The target is a bacterial 2-iminobutanoate/2-iminopropanoate deaminase, possibly a single domain of the full protein. The site is a surface of helices and neighbouring loops, and the binder is a nanobody, numbered sequentially along its chain rather than by an antibody scheme.

Target sequence: MVGWNNEVTFESDDFVDQVRRALQNIVTLLAEAGGRPEHLVRLVWYVTDREEYLRSQEALGRAYREVIGRHYPAMSVVEVKGLVEPGAKVEIEATAVIPDGDERPGREHRRGRREGGK

Starting nanobody: EVQLVESGGGQVETGGSLRLSCQASGSTSSIIVMAWFRQRPGKEREFVATIIISNGDTTYGSSVKGRFTISRDNAKSTVYLQMNSLKPEDTAVYYCYAVSRYSSSWGQGTQVTVSS

Structure prediction before any mutation:
């Protein structure tokens, strides 16, 4: 007998999924520059629904740890009226500094590379 | 810690194909992204391709897009780089790179030589 019913919900919060994807893209951009999550110095979260962000903290924490790990740079969360991409609930802007000793020769990409360099 | 071993390099004529492999070992479940880089003679190491291990999403450097394909076999902890329509400017040492939640690792590289 299966011990579950129609209530078995694998919560697929579209917001949390968008956050996971945004974080994965940031790690991709870090990797393109030969970096890693410890090189992140700042994240700015633009969200369209502040209350959805606040009530999602547990799921966001899990997604964050799965993608970024236990590195927590300076973070700001800002509610905005909307985002340009249709259906977007979140955009995350990242700044990283990759020290010369940790750097691997690679092309710099405009996304994920922000001021603060050095 | 993750260790990476590349294979599949060699010599090939212009227009030919090669398939590179990169097998990961160690703490492979922590890998988020794997990538290929290359270092052409006299040049800095440059980005070639990435793949997000959990979902298979890929990105490519502009000089290889449409000719190279990165793929994964998660059961074997291996990523591949299928290189088609090879040109002499693709001659380089190719490096595998892995980013995990806790660290990053480079392979030792494999030589690809494309003759005219």
């Amino acid at each position: 007998m299966v011990g579950w019913n129609n209530e078995v919900t694998f919560e697929s919060d579209d917001f949390v999924d968008q956050v996971r994807r945004a974080l994965q893209n940031i790690v991709t951009l870090l990797a393109e520059a030969g970096g890693r999550p410890e090189h992140l110095v700042r994240l700015v979260w633009y969200v369209t629904d502040r209350e959805e962000y606040l009530r999602s903290q547990e799921a966001l924490g899990r997604a964050y740890r799965e993608v970024i790990g236990r590195h927590y740079p300076a973070m700001s969360v800002v509610e905005v009226k909307g985002l340009v991409e249709p259906g977007a609930k979140v955009e995350i802007e990242a700044t990283a500094v990759i020290p010369d000793g940790d750097e691997r020769p690679g092309r710099e990409h405009r996304r994920g590379r922000r001021e603060g360099g050095k | 810690e993750v260790q990476l071993v590349e294979s599949g390099g060699g010599q090939v004529e212009t227009g030919g194909s090669l398939r590179l492999s990169c097998q990961a070992s160690g703490s492979t479940s922590s890998i988020i992204v794997m990538a290929w880089f290359r270092q052409r003679p006299g040049k800095e190491r440059e980005f070639v391709a990435t793949i997000i291990i959990s979902n298979g999403d890929t990105t490519y450097g502009s000089s290889v897009k449409g000719r190279f394909t990165i793929s994964r076999d998660n059961a074997k902890s291996t990523v591949y780089l299928q290189m088609n329509s090879l040109k002499p400017e693709d001659t380089a040492v190719y490096y595998c790179y892995a980013v995990s939640r806790y660290s990053s690792s480079w392979g030792q590289g494999t030589q690809v030589t494309v003759s005219s």

All structures and binding effects here are computed, and none has been measured. Each step mutates the parent, meaning the best design up to that point, and is compared with it. Mutations are always in the binder.

## Step 1: Tyr97 and Tyr102

Mutating tyrosine 97 to arginine and tyrosine 102 to arginine, both in CDR3, leaves the predicted hold on the target far looser. In the parent, Tyr97 lies against target Ala31 and Gly34 and hydrogen bonds to the backbone of Gly34 and Gly35, while Tyr102 only grazes target Glu38. The variant has no reliable binding pose. Tyr97 has more to lose, but the two effects cannot be separated, and neither mutation is kept.

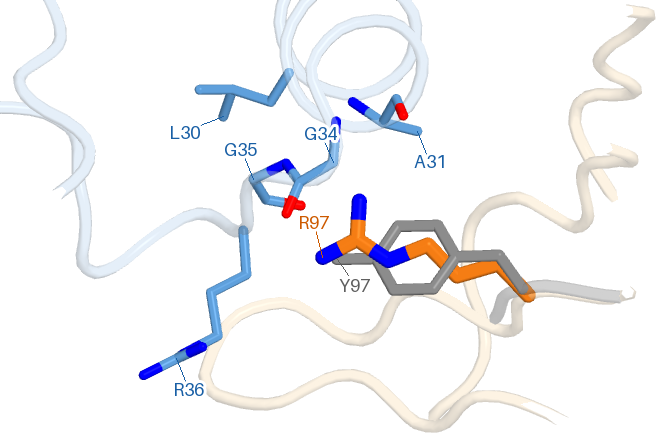
Tyrosine 97 to arginine, overlaid on the parent's pose near target Ala31, Gly34 and Gly35, with the old side chain gray, the new one orange and target residues blue. Throughout, dashed lines are the polar contacts of just the one model drawn; only those that persist from model to model count as bonds in the text.

## Step 2: Tyr97 and Arg101

Introduced together, tyrosine 97 to methionine and arginine 101 to valine are predicted to impair binding severely. Methionine is greasy but has no hydroxyl to offer the target's glycine backbone. Valine cannot make the side-chain hydrogen bond from Arg101, in CDR3, to the backbone of target Glu66. Either loss could explain why the complex no longer models convincingly, and the parent stays.

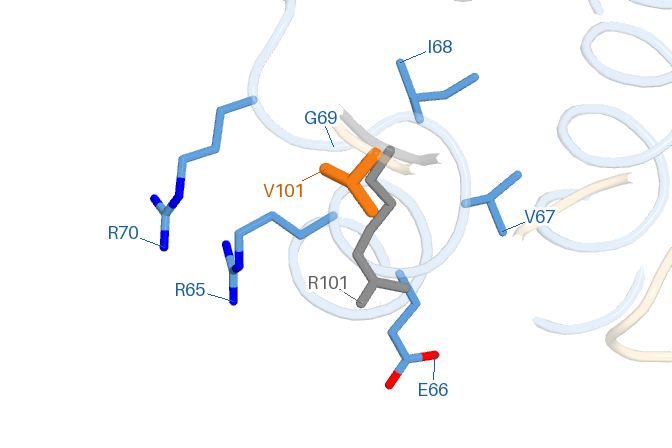
Arginine 101 to valine, overlaid on the parent's pose beside target Glu66 and Val67.

## Step 3: Ser100

For serine 100 to tyrosine, the predicted call is reduced binding. This CDR3 serine makes only glancing contact with target Pro37, and the tyrosine variant cannot be placed with confidence. The contacts do not explain the loss, though a bulky ring might disturb the loop's shape. Serine is retained.

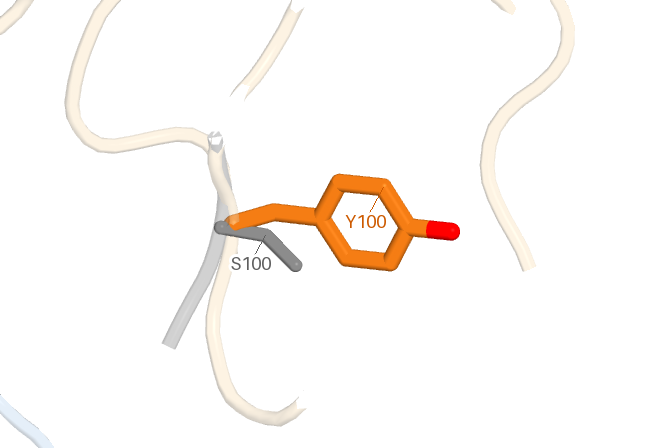
Serine 100 to tyrosine, overlaid on the parent's pose, with no target residue near enough to be drawn.

## Step 4: Ile52 and Tyr97

With isoleucine 52 to tyrosine and tyrosine 97 to phenylalanine installed, the nanobody is expected to be a far inferior binder. Ile52, in CDR2, brushes target Gln24, Asn25 and Thr28, where a larger ring may be hard to fit. Phenylalanine keeps the ring at 97 but lacks its hydrogen-bonding hydroxyl. No dependable pose emerges to tell these possibilities apart, and both mutations are dropped.

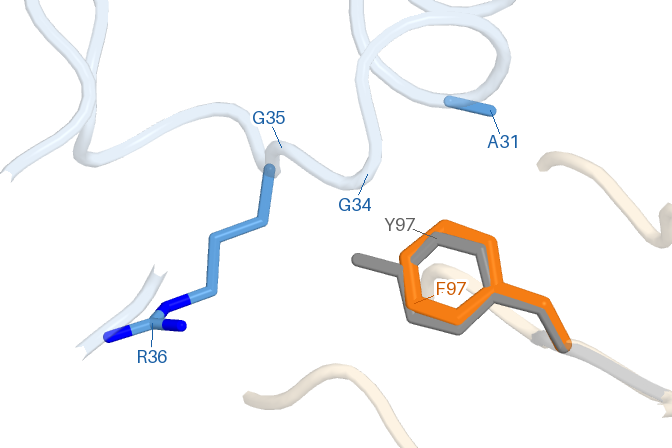
Tyrosine 97 to phenylalanine, overlaid on the parent's pose by target Ala31, Gly34 and Gly35.

## Step 5: Asn55

Asparagine 55 to arginine leaves the modelled grip on the target much tighter. The CDR2 asparagine hardly reaches target Gln24. Arginine lies along target Arg21, hydrogen bonds to its backbone, and also bonds to Gln24 and Asn25. Its length and hydrogen-bond donors seem to outweigh the cost of bringing two positive charges together. This variant becomes the parent.

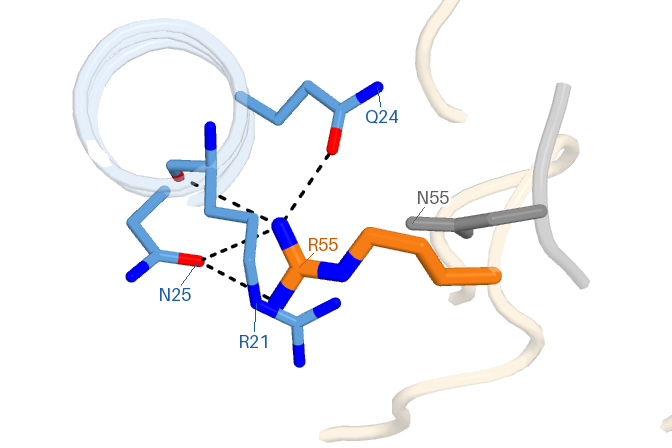
Asparagine 55 to arginine, with target Arg21, Gln24 and Asn25.

## Step 6: Ile32 and Tyr97

When introduced into this parent, isoleucine 32 to leucine and tyrosine 97 to tryptophan greatly impair computed binding. Ile32, in CDR1, rests on a hydrophobic patch formed by target Val27 and Val67, and leucine offers similar chemistry in a different shape. Tryptophan is wider than tyrosine and holds its hydrogen-bond donor elsewhere, so it probably suits the glycine loop poorly. The pair gives no credible pose and is discarded, leaving leucine's own effect unknown.

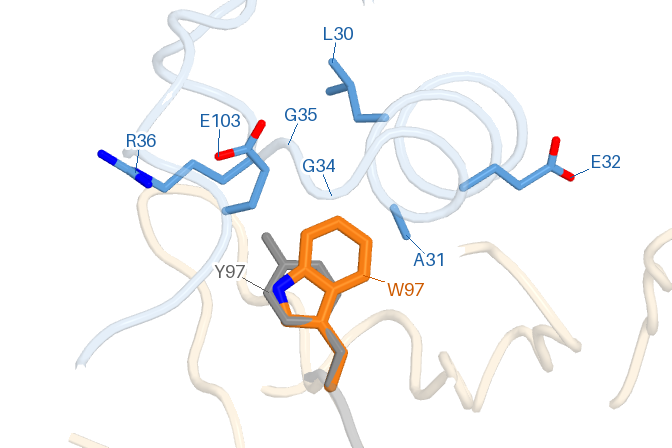
Tyrosine 97 to tryptophan, overlaid on the parent's pose among target Ala31, Glu32, Gly34 and Gly35.

## Step 7: Arg101

The prediction for arginine 101 to proline is enhanced binding. In this parent, Arg101 leans on target Glu66 without the hydrogen bond it had at the start. Proline sits against target Val67 instead, and the binder shifts its pose. A compact nonpolar ring suits a valine surface and may also stiffen CDR3, though the shift makes the cause hard to pin down. Pro101 is carried forward alongside Arg55.

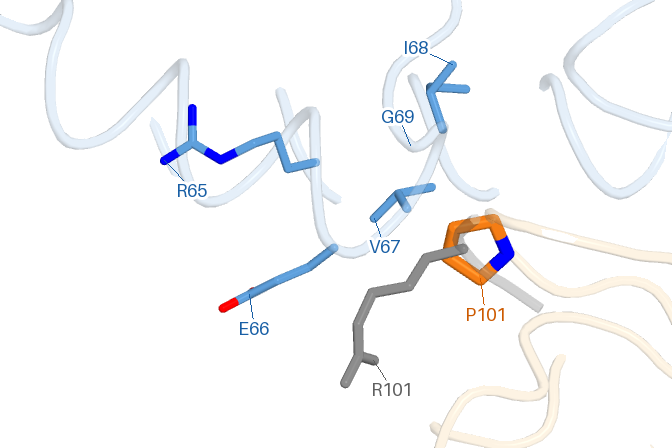
Arginine 101 to proline, next to target Glu66 and Val67.

## Step 8: Tyr97 and Ser104

With tyrosine 97 to glycine and serine 104 to glycine in place, the design is predicted to be a much poorer binder. The first removes the side chain that covers target Ala31 and Gly34 and bonds to the loop backbone. The second removes a small CDR3 contact with target Arg36. Two glycines may also make the loop floppier. The binding mode becomes uncertain, and the parent is unchanged.

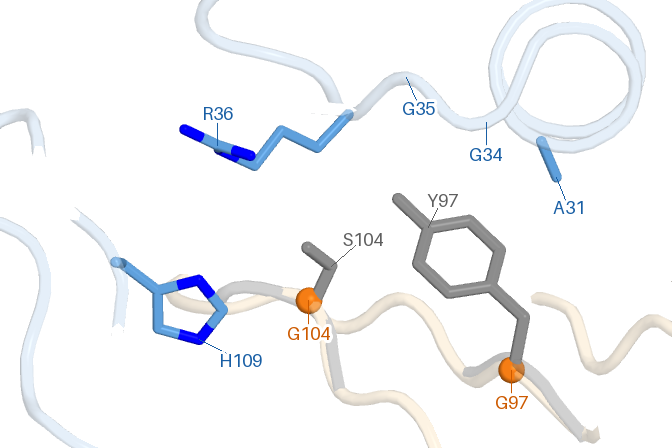
Tyrosine 97 to glycine and serine 104 to glycine, overlaid on the parent's pose near target Ala31, Gly34, Gly35 and Arg36.

## Step 9: Thr50 and Ser54

Threonine 50 to serine with serine 54 to histidine leaves the predicted hold far weaker. Both sit in CDR2, where Thr50 presses on target Thr28 and Ser54 hydrogen bonds to target Gln24. Serine lacks threonine's methyl group, and histidine's ring may be badly placed to keep the bond. Without a trustworthy pose neither can be singled out, and neither is kept.

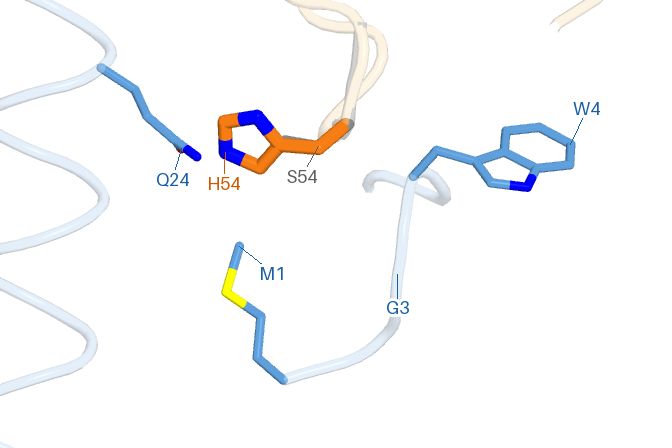
Serine 54 to histidine, overlaid on the parent's pose near target Trp4 and Gln24.

## Step 10: Ser54 and Ser103

Introduced as a pair, serine 54 to glutamate and serine 103 to glycine improve predicted binding. Glu54 keeps the hydrogen bond to target Gln24 and adds a salt bridge with target Arg20, a natural partner for a carboxylate. In CDR3, Ser103 has no lasting target contact, and Gly103 just skims Arg36. The salt bridge is the more visible gain, but the pose also moves and neither mutation is tested alone. Both enter the parent.

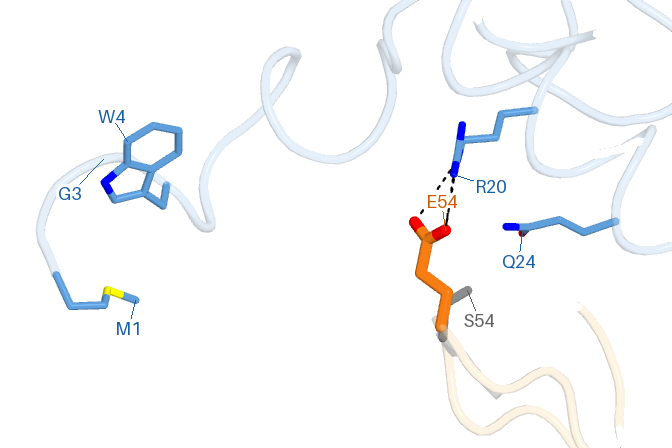
Serine 54 to glutamate, with target Arg20 and Gln24.

## Step 11: Val33 and Pro101

For valine 33 to threonine with proline 101 to alanine, the computed call is sharply reduced binding. Val33, in CDR1, nestles against target Val27, Thr28 and Ala31, and threonine would bring a hydroxyl to this mostly nonpolar spot. Pro101 touches target Val67 and by now makes a backbone hydrogen bond to His71, an arrangement that the more flexible alanine might not hold. The variant finds no convincing pose, so both residues stay.

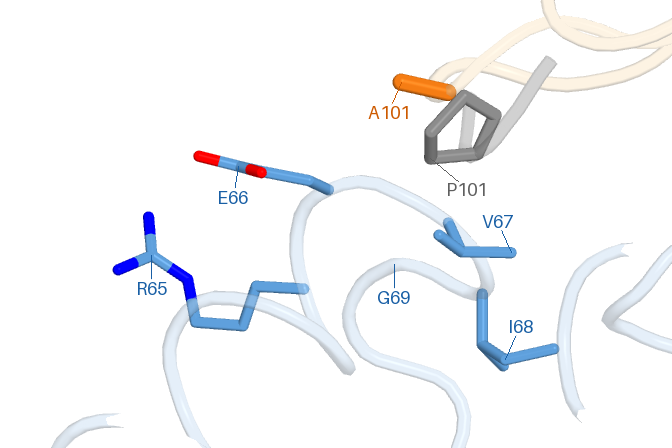
Proline 101 to alanine, overlaid on the parent's pose beside target Glu66 and Val67.

## Step 12: Tyr97

With only tyrosine 97 to phenylalanine installed, the nanobody is expected to prove a far inferior binder. Removing the hydroxyl alone is enough to lose a well-defined pose. Phenylalanine could in principle still cover target Ala31 and Gly34, so the hydrogen bonds to the Gly34 and Gly35 backbone appear to be the anchor. This fits the earlier variants at 97, none of which presents a hydroxyl there. Tyrosine remains.

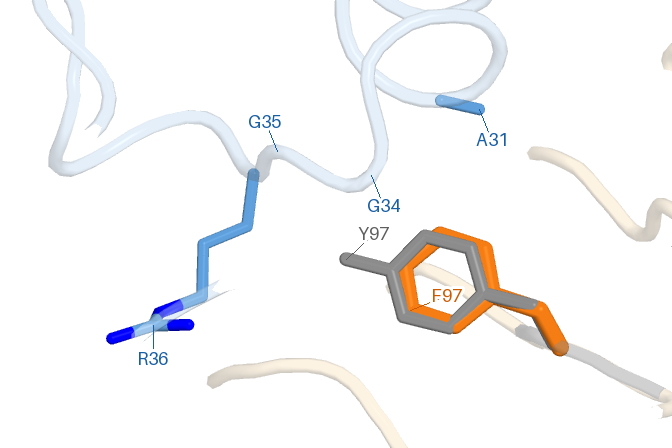
Tyrosine 97 to phenylalanine, overlaid on the parent's pose at target Ala31, Gly34, Gly35 and Arg36.

## Step 13: Ser104

Serine 104 to tyrosine leaves the modelled hold about as it was. Tyrosine rests on target Arg36, as serine does. Elsewhere, the binder's Phe37 gains contact with target Gly34 and its Trp106 with target Glu103, while its Val99 loses target Ala31 and its Pro101 loses target Val67. These changes seem to cancel. The position tolerates a large ring, but the parent keeps serine.

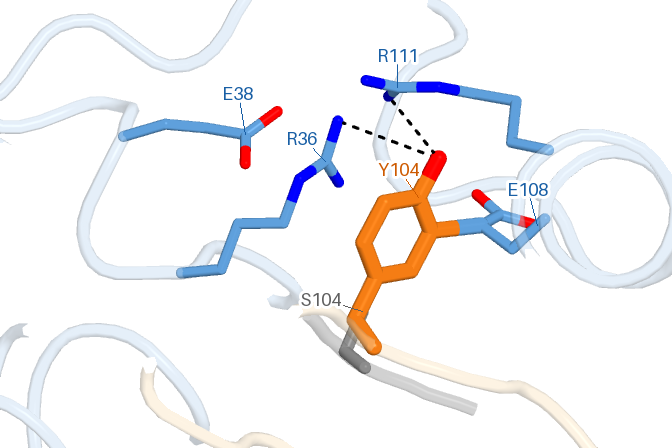
Serine 104 to tyrosine, with target Arg36, Glu38, Glu108 and Arg111.

## Step 14: Val33

When introduced alone, valine 33 to serine is predicted to impair binding heavily. Serine is smaller and polar, so it probably cannot fill the space against target Val27, Thr28 and Ala31, and no reliable complex is obtained. The threonine variant in step 11 is consistent with a need for a nonpolar side chain here, though it carries a second mutation. Val33 stays.

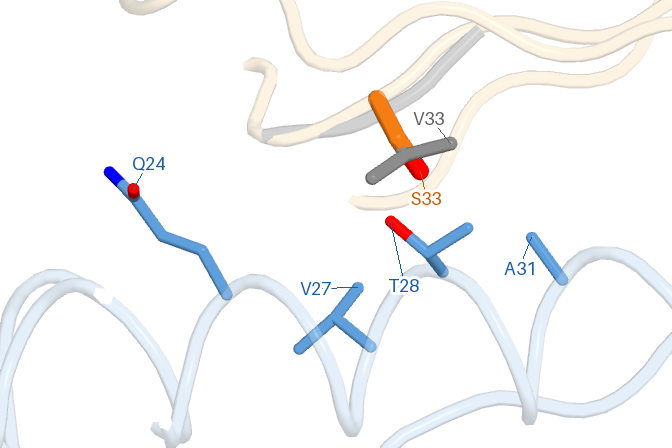
Valine 33 to serine, overlaid on the parent's pose against target Val27, Thr28 and Ala31.

## Step 15: Arg55 and Ser100

The predicted call on arginine 55 to serine with serine 100 to leucine is greatly reduced binding. In this parent, Arg55 lies on target Arg21 and hydrogen bonds to Gln24, contacts that serine is probably too short to keep. Leucine adds bulk at a position that scarcely meets target Pro37, as tyrosine does in step 3. The pose is unresolved, the blame cannot be divided, and the pair is dropped.

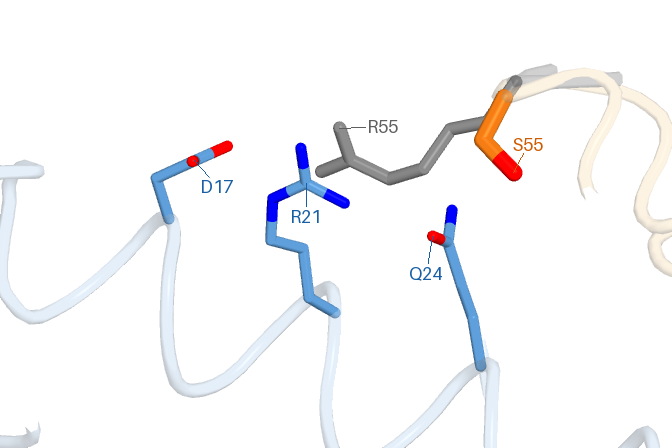
Arginine 55 to serine, overlaid on the parent's pose near target Asp17, Arg21 and Gln24.

## Step 16: Arg55

With arginine 55 to proline installed, the design is computed to be an inferior binder. Proline makes only faint contact with target Arg21 and no hydrogen bond to Gln24. The neighbouring Glu54 also loses both its salt bridge to target Arg20 and its bond to Gln24, which suggests that proline distorts the CDR2 turn. A new contact between binder Phe37 and target Gly34 does not compensate, and the parent stands.

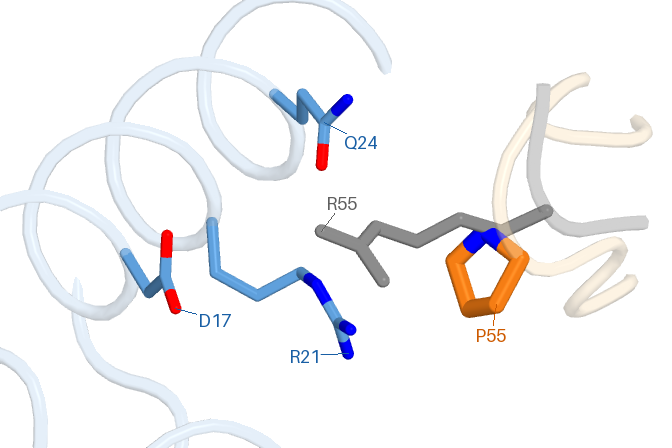
Arginine 55 to proline, with target Asp17, Arg21 and Gln24.

## Step 17: Arg55

Arginine 55 to threonine leaves the predicted hold essentially unchanged. Threonine only brushes target Gln24, giving up arginine's packing and hydrogen bond but also its repulsion with target Arg21. Unlike proline, it leaves the Glu54 contacts intact. Arginine's own contacts therefore seem dispensable in this parent, despite the large predicted gain in step 5. With no advantage to threonine, Arg55 is retained.

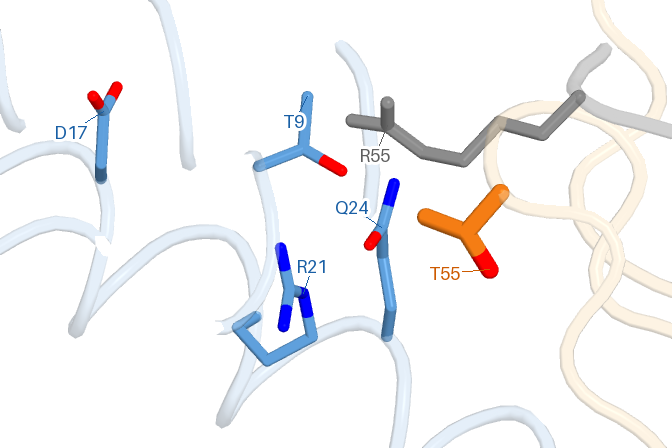
Arginine 55 to threonine, with target Asp17, Arg21 and Gln24.

## The resulting design

The best design is the one from step 10. It carries serine 54 to glutamate, asparagine 55 to arginine, arginine 101 to proline and serine 103 to glycine. Its interface is modelled with confidence, and it is predicted to bind far better than the starting nanobody.

Final nanobody: EVQLVESGGGQVETGGSLRLSCQASGSTSSIIVMAWFRQRPGKEREFVATIIIERGDTTYGSSVKGRFTISRDNAKSTVYLQMNSLKPEDTAVYYCYAVSPYGSSWGQGTQVTVSS

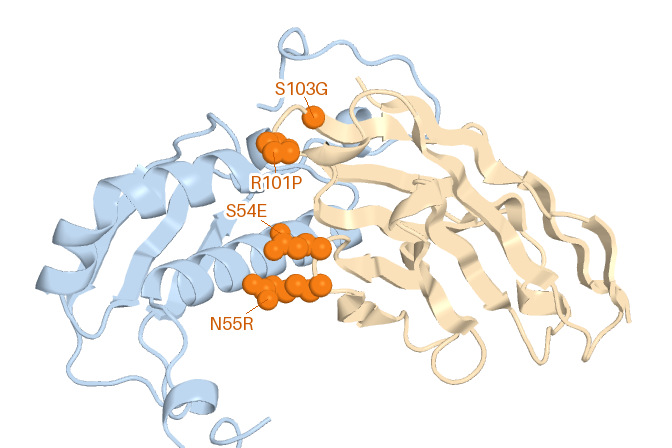
The whole final complex, with the target pale blue, the binder pale orange and the side chains that differ from the start as orange spheres.

## What this target wants

The predictions favor a tyrosine at binder position 97, with its ring on target Ala31 and Gly34 and its hydroxyl at the Gly34 and Gly35 backbone. They also favor a nonpolar valine at 33, against target Val27, Thr28 and Ala31. Binder Ile32 and Val99 extend this hydrophobic cover, while Phe37, Phe47 and Thr59 meet target Glu32, though none of these five is tested alone.

Around that core, the models prefer proline to arginine at binder position 101, beside target Val67. In CDR2 they favor a glutamate at 54 that reaches target Arg20 and Gln24, with the caveat that it arrives together with Gly103. Position 55 does about equally well with arginine or threonine once Glu54 is present, and 104 accepts serine or tyrosine.

The predictions argue against replacing Tyr97, even with phenylalanine, and against a small polar residue at 33, bulk at 100 or proline at 55.